# Shaping a minibinder against EthD

The target is EthD, an ethyl tert-butyl ether degradation protein from Pseudomonadota: MINLTVLYPQPDDVEKFESDYADHIKLFHKRTGLPNDVKPYTVTRFAHGPQGKPPYYLMFSMPFDSAEALELAMTSPGMQAVAADVNRISTWGAPTVLIGQSD

The starting binder is a helical protein of 94 residues: SEEARARRALQRLLAQYYMIRNNATEADLDALASRVVDLFVRSGRRYDVSPEDARRSFERAFEGFSFSEEIQREFGERVLDAVAERARRRRAAQ

Co-folded model of the target and the binder:
Amino acid sequence: MINLTVLYPQPDDVEKFESDYADHIKLFHKRTGLPNDVKPYTVTRFAHGPQGKPPYYLMFSMPFDSAEALELAMTSPGMQAVAADVNRISTWGAPTVLIGQSD
Amino acid sequence: SEEARARRALQRLLAQYYMIRNNATEADLDALASRVVDLFVRSGRRYDVSPEDARRSFERAFEGFSFSEEIQREFGERVLDAVAERARRRRAAQ
């Protein structure tokens, strides 16, 4: 399984980030054409950690069955528009984008 | 359960088809459908998935989701073609 993961740093204004992120996810469904009830991804929030506030607030993770499937999705016009929108919403630091392999 | 994992994997492959179908080549779409056939082989430990089994699996995977009948049919037909092609290759190799 090949995972696209995006990690967002802790925002200074959580309410503004959540509002912007909600719009970002609406854009994702609009530009990919996925129905709103089809969510091939997970969203995890990290408000607390064992050593205080962790370095990331939100993790988006989307699994792909192959590197080829990931590449085709990421080069699509819809996903390119979604990727460009990240700059609008991540104002408290650049997000970290990772491509990983899970067992 | 294994059935639940297979259903979730099938739904993921359908979502990927939906995301790429307007941007991918026919070969790319066939490769994705072939991944579904691999899922059936692993789940049933068989090389010859029947068309009836494949159709039932798609119907269960889409239960409760808003995927259009057109998309379900398009992807389902491509998977059934992949099943048939594998059966043909197996017979030709004998």

The site on EthD includes strand residues Met62 to Phe64 and the adjoining Asp65, a helical face bearing Leu72 and Ala73, and a loop from Gly33 to Pro40. The binder meets it with its first two helices, their connecting loop, and another loop around position 66. Every structure and binding effect here is a computed prediction, not a measurement.

Each candidate is compared with the parent sequence, the best design so far. Swaps always refer to the binder.

## Asp65 and the helical face

How do R35K, in helix 2, and F65K, in a loop, together alter recognition of the target?

Result: Predicted recognition improves, and both swaps enter the parent sequence. Binder Arg35 makes a salt bridge and a backbone hydrogen bond with target Asp65, whereas Lys35 simply rests against it. At binder position 65, phenylalanine's contact with target Val38 gives way to a lysine hydrogen bond with the backbone of target Asp37. A polar partner may suit that acidic loop, but this candidate cannot separate the two swaps.

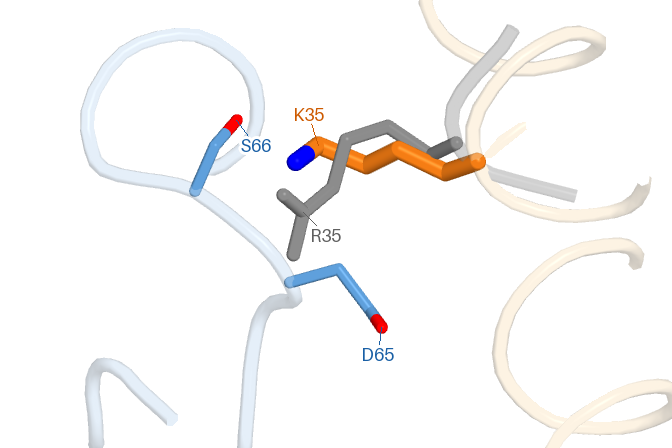
R35K beside target Asp65 and Ser66, with the old side chain gray, the new one orange and target residues blue. Throughout, dashed lines are the polar contacts of just the one model drawn; the discussion ignores those that don't recur across predictions.

Does R12S, in helix 1, represent an improvement in binding?

Result: No, a predicted regression. Arg12 lies against target Met1 and Pro63 and forms a salt bridge with Asp65. Serine only grazes Pro63, and binder Gln16 also loses a hydrogen bond to Asp65. Serine seems to lack both the reach and the charge needed here.

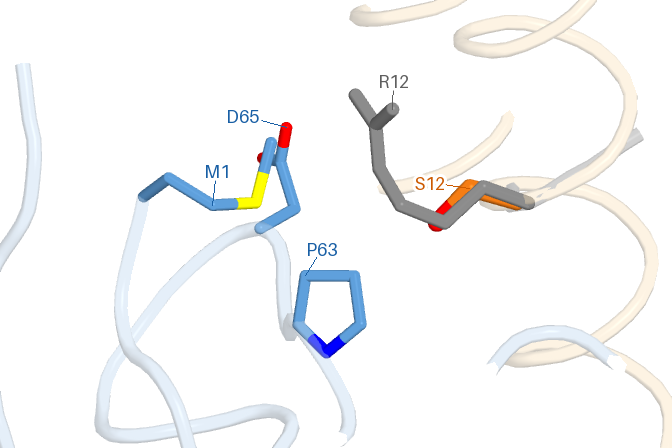
R12S with target Met1, Pro63 and Asp65.

Is a colleague justified in expecting I20Y in helix 1, with D28W in helix 2, to weaken binding?

Result: Yes, predicted binding is far poorer. In the parent sequence, Ile20 and Asp28 both touch target Leu72, and Ile20 also meets Ala73. Two large aromatics might crowd this surface, but the candidate cannot be placed reliably on the target, so its contacts are unknown.

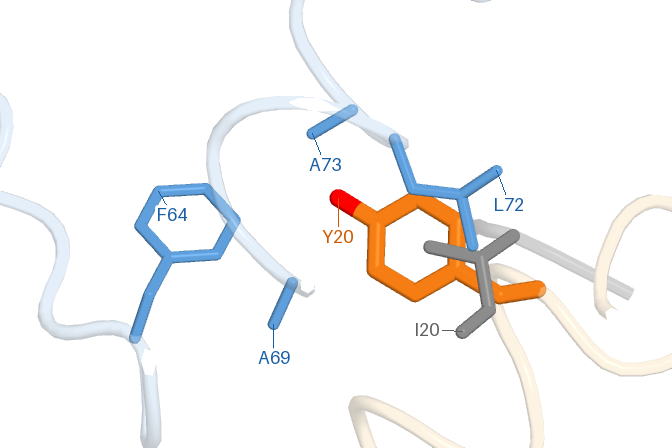
I20Y with target Phe64, Ala69, Leu72 and Ala73.

## The target loop, the binder's body and the Asp65 edge

Would Y18K, in helix 1, be expected to raise or lower binding?

Result: Raise it, most likely, and the swap is carried forward. Tyr18 covers target Gly33, Leu34 and Pro35. Lysine keeps the first two contacts, while binder Phe67 gains one with Pro35. The slimmer side chain may leave room for Phe67 to settle there.

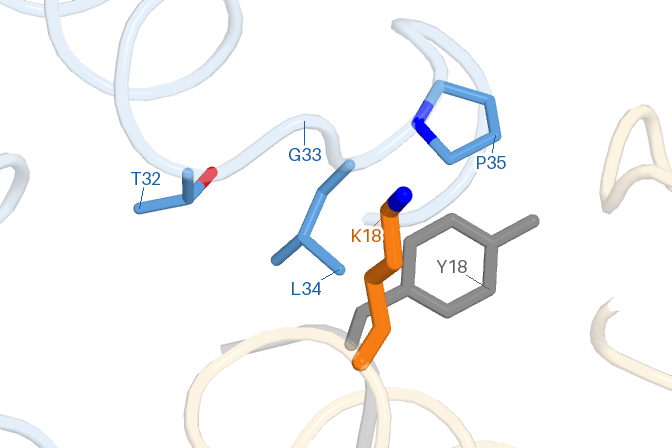
Y18K beside target Thr32, Gly33, Leu34 and Pro35.

Is L39A, in helix 2, a gain or a loss for binding?

Result: Seemingly neither; the prediction is a wash, and the parent sequence stays. Neither leucine nor alanine keeps consistent contact with the target.

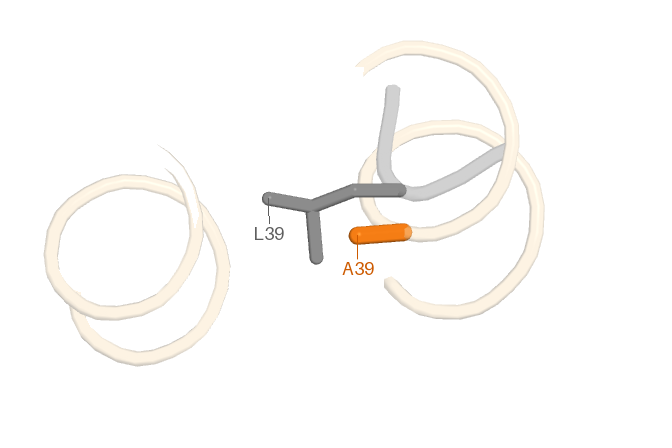
L39A, with no target residue near enough to draw.

How does Q16E, in helix 1, alter recognition?

Result: Predicted recognition worsens. Gln16 lies against target Phe64 and Asp65, hydrogen bonding to both the backbone and side chain of Asp65. Glutamate retains the backbone bond and adds contact with target Ala69, but loses the side-chain bond and brings two negative charges together. That repulsion probably outweighs the extra packing.

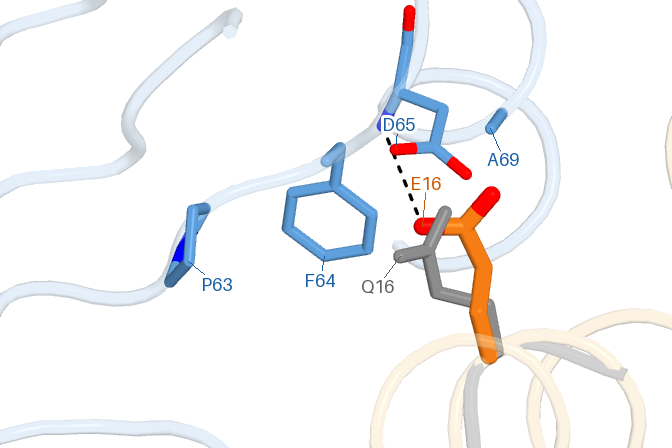
Q16E with target Pro63, Phe64, Asp65 and Ala69.

Does F62L, in helix 3, represent an improvement?

Result: Yes, a large predicted improvement, and Leu62 joins the parent sequence. Neither side chain makes lasting contact with EthD, so the contacts offer no explanation. Leucine might pack better within the binder, but that is conjecture.

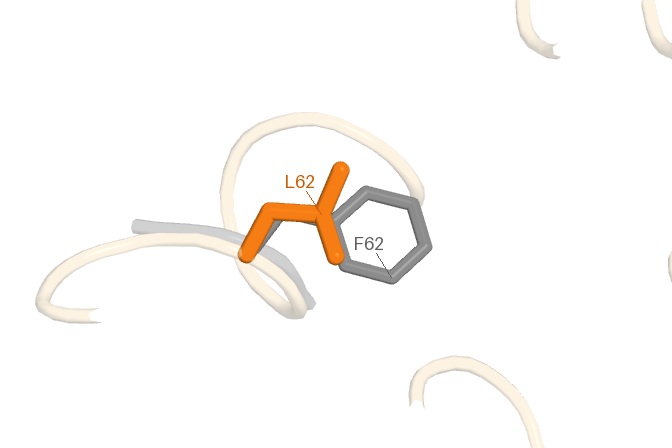
F62L, with no target residue near enough to draw.

Is it true that K18Y, restoring the helix 1 tyrosine, makes binding poorer?

Result: Yes, far poorer in the prediction. Tyrosine reaches target Pro35 again, and binder Phe67 loses its hold there, which suggests that the two rings compete. Binder Met19 picks up target Phe28, Phe64 and Ala73, so additional contacts need not mean a better design.

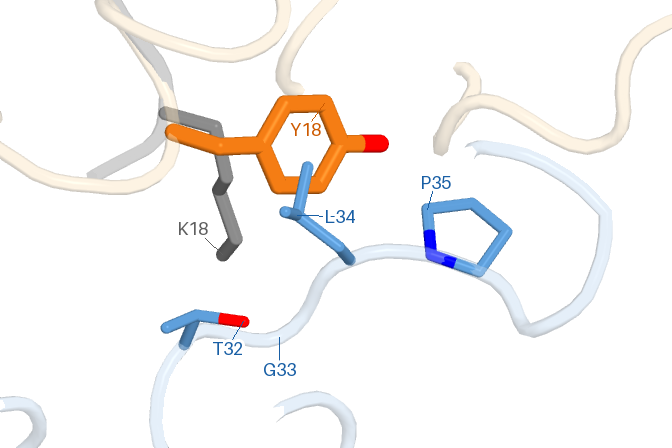
K18Y beside target Thr32, Gly33, Leu34 and Pro35.

## Around Leu72 and the flanking surfaces

Would I20T be expected to raise or lower binding?

Result: Lower it, most likely by a large margin. Threonine still touches target Leu72 and Ala73, but is smaller and more polar than isoleucine. Across the interface, binder Lys65 and Ser66 lose backbone hydrogen bonds with target Asp37, and Ser66 leaves target Pro35. A poorer hydrophobic fit may shift the whole binder.

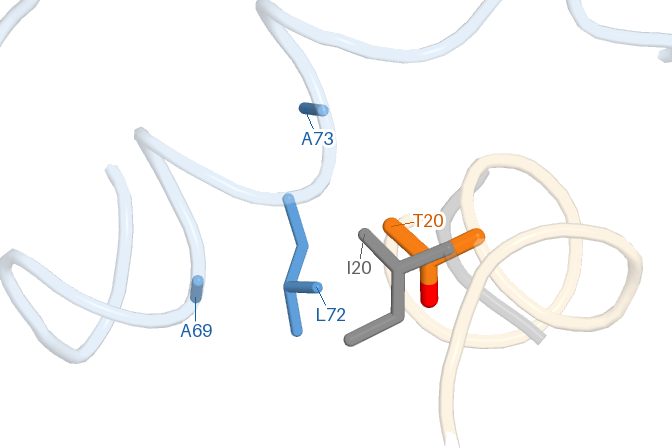
I20T against target Ala69, Leu72 and Ala73.

Is N23Q, in the loop after helix 1, together with A84E in helix 4, a gain or a loss?

Result: Seemingly a loss, as modelled. Asn23 touches target Ser76 and hydrogen bonds to the backbone of Leu72; the longer glutamine keeps only the Ser76 contact. Binder position 84 has no stable target contact either way. The missing bond could matter, but neither swap is isolated.

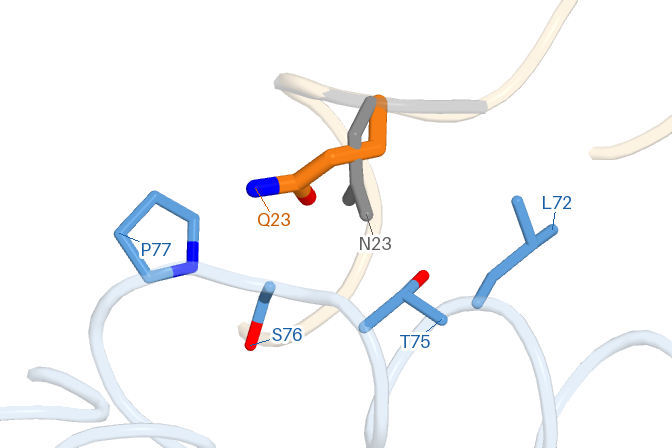
N23Q with target Leu72, Thr75, Ser76 and Pro77.

How does L13I, in helix 1, alter recognition?

Result: Predicted recognition worsens. Both side chains rest against target Asp65, so the contacts do not reveal why. Isoleucine branches closer to the backbone, which may suit this helix less well.

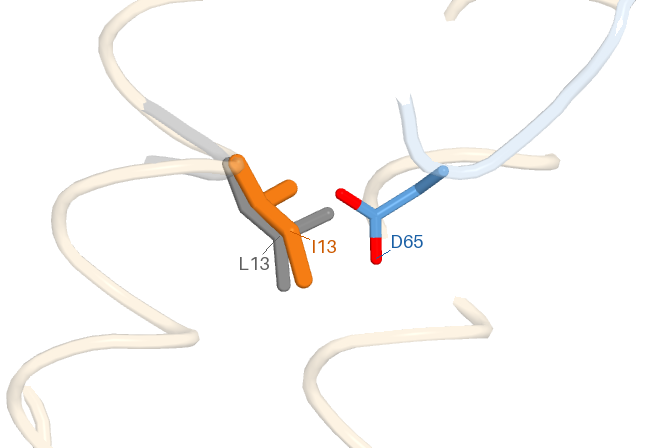
L13I beside target Asp65.

Do K18Y and N23Q together represent an improvement?

Result: No, a large predicted regression. Tyr18 again extends to target Pro35, and binder Met19 gains target Phe64. Gln23 this time preserves the hydrogen bond to the backbone of target Leu72. Since K18Y alone produces a large drop, it could account for this one without any contribution from glutamine.

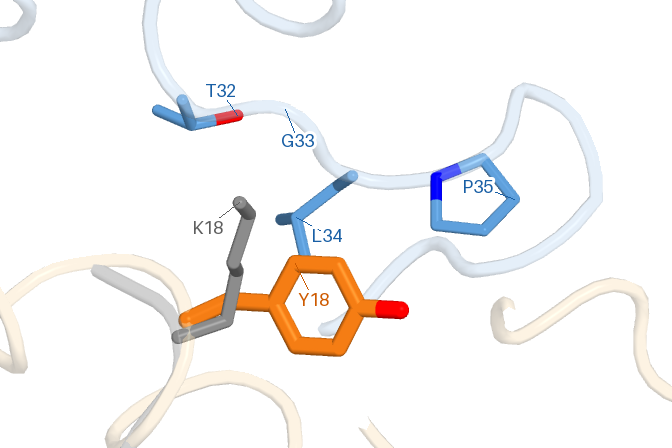
K18Y beside target Thr32, Gly33, Leu34 and Pro35.

Would you agree with a colleague that L13E with K18M binds more poorly than the parent sequence?

Result: The prediction sides with the colleague. Glu13 replaces leucine's packing on target Asp65 with a nearby like charge, and binder Arg12 loses its salt bridge there. Binder Asp28 also approaches the negative target Glu68, although Asn23 gains a hydrogen bond to target Thr75. Met18 keeps lysine's contacts with target Gly33 and Leu34. Repulsion is a plausible cause, but the swaps are not tested separately.

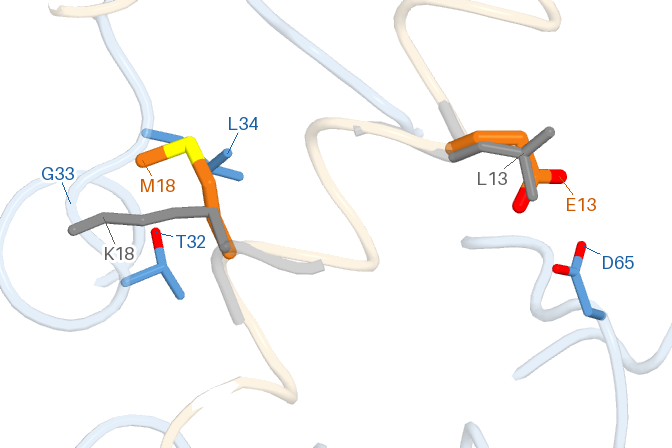
K18M and L13E with target Thr32, Gly33, Leu34 and Asp65.

Would D28R, in helix 2, be expected to raise or lower binding?

Result: Lower it, most likely, and sharply. Arginine forms a salt bridge with target Glu68 but abandons aspartate's contact with Leu72. Binder Asn23 also loses its hydrogen bond to that leucine's backbone. The new charge pair apparently cannot repay the loosened grip on Leu72.

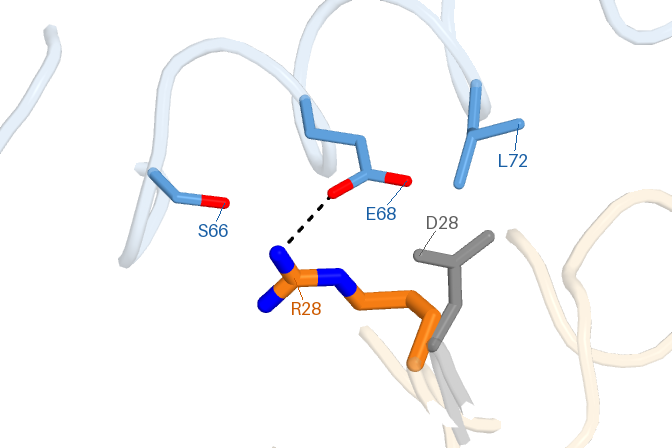
D28R with target Ser66, Glu68 and Leu72.

## The two sides of the interface

Is G64E, in the loop after helix 3, a gain or a loss?

Result: The prediction points to a loss. Both residues merely brush target Asp37, leaving the cause unclear. The loop may need glycine's flexibility, or an acid may be unwelcome near the aspartate.

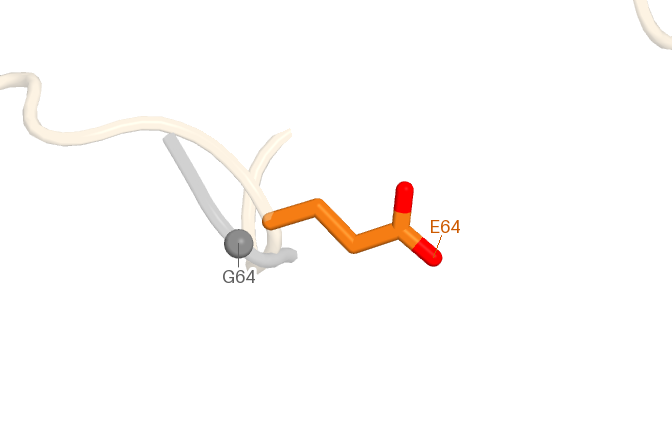
G64E, with no target residue near enough to draw.

How do A15S and K18Y, both in helix 1, alter recognition?

Result: Predicted recognition becomes much worse. Ala15 touches target Leu34 and Pro40, while serine keeps only Pro40. Tyr18 reaches target Pro35 and binder Phe67 loses it, just as with K18Y alone. That swap already costs a great deal, so serine's share is unknown.

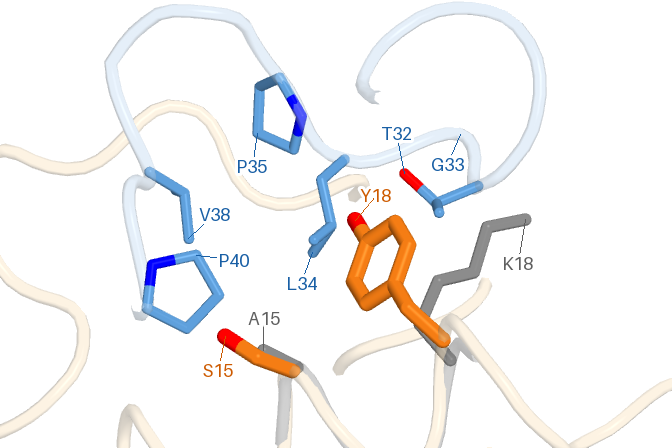
K18Y and A15S along the target stretch from Thr32 to Pro40.

Do I20Y and N23W together represent an improvement?

Result: No, a large predicted regression. Tyr20 still meets target Leu72 and Ala73. Trp23 lies on target Ser76 and Pro77 but lacks asparagine's hydrogen bond to the Leu72 backbone. Binder Gln16 also loses its packing and backbone bond with target Asp65. The added bulk may displace helix 1, though neither ring can be blamed individually.

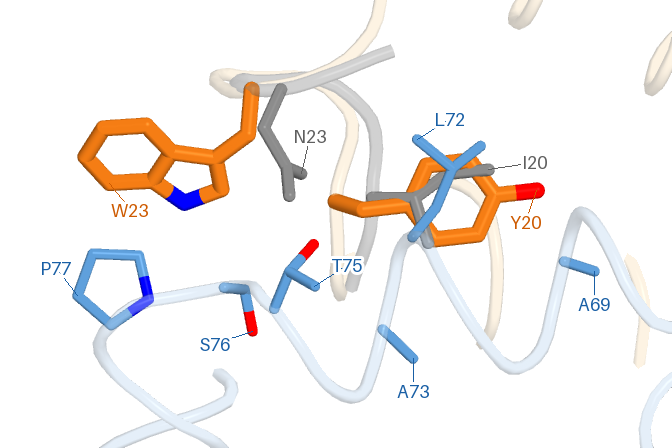
I20Y and N23W with target Ala69, Leu72, Ala73, Thr75, Ser76 and Pro77.

Is it true that K35R, restoring the helix 2 arginine, weakens binding?

Result: Yes, according to the prediction. In the current parent sequence, Lys35 both touches target Asp65 and hydrogen bonds to its backbone. Arginine only touches it, without recovering the starting salt bridge, and binder Phe67 loses target Pro35. With charge unchanged, lysine's smaller tip seems the better fit in this background.

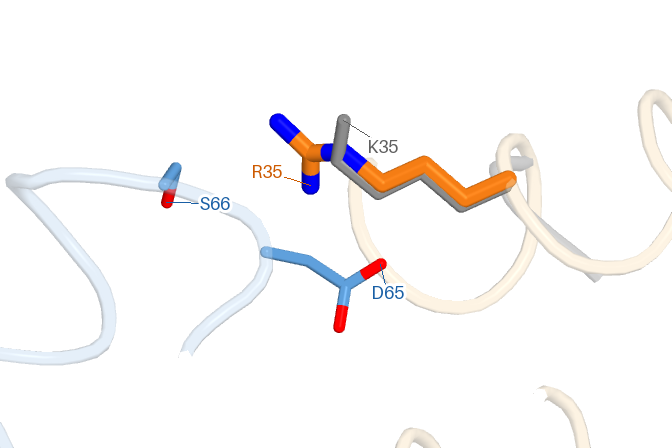
K35R beside target Asp65 and Ser66.

Would R12M be expected to raise or lower binding?

Result: Lower it greatly, most likely. Methionine keeps target Pro63 and gains Pro40, but gives up Met1 and the Asp65 salt bridge. Since both short serine and long methionine fall behind arginine, positive charge probably matters as well as reach.

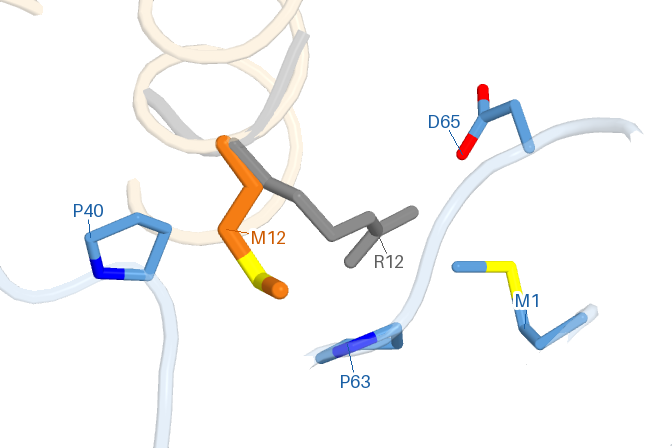
R12M with target Met1, Pro40, Pro63 and Asp65.

## What EthD asks of a binder

The best design carries Y18K, R35K, F62L and F65K. It has a confidently modelled interface and is predicted to bind far better than the start.

Its sequence is: SEEARARRALQRLLAQYKMIRNNATEADLDALASKVVDLFVRSGRRYDVSPEDARRSFERALEGKSFSEEIQREFGERVLDAVAERARRRRAAQ

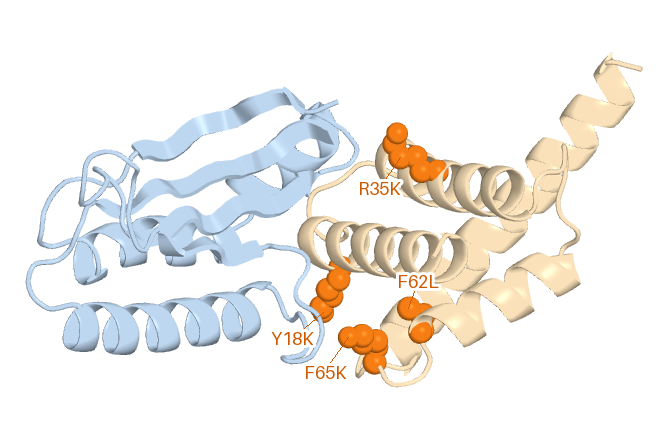
The final complex, with the target pale blue, the binder pale orange and side chains that differ from the start as orange spheres.

Around target Asp65, the predictions favor positive and hydrogen-bonding partners: binder Arg12 for the salt bridge, Gln16 and Lys35 for hydrogen bonds, and Leu13 packed alongside. They disfavor nearby acids and an uncharged residue at position 12.

At target Leu72 and Ala73, they favor a moderately sized hydrophobic residue, Ile20, supported by Asn23 and Asp28. Threonine at 20, paired large aromatics and arginine at 28 all fare much worse. Binder Met19 spans target Thr32, Leu34, Met62 and Met79, although no swap tests it.

Along the target loop, the favored design has small Ala15, flexible Gly64, polar Lys65 and Ser66 at target Asp37, and Phe67 on target Pro35 and Val38. Away from the interface, leucine is preferred to phenylalanine at binder position 62. At position 18, the predictions consistently favor slender lysine over tyrosine, whose ring may crowd the loop.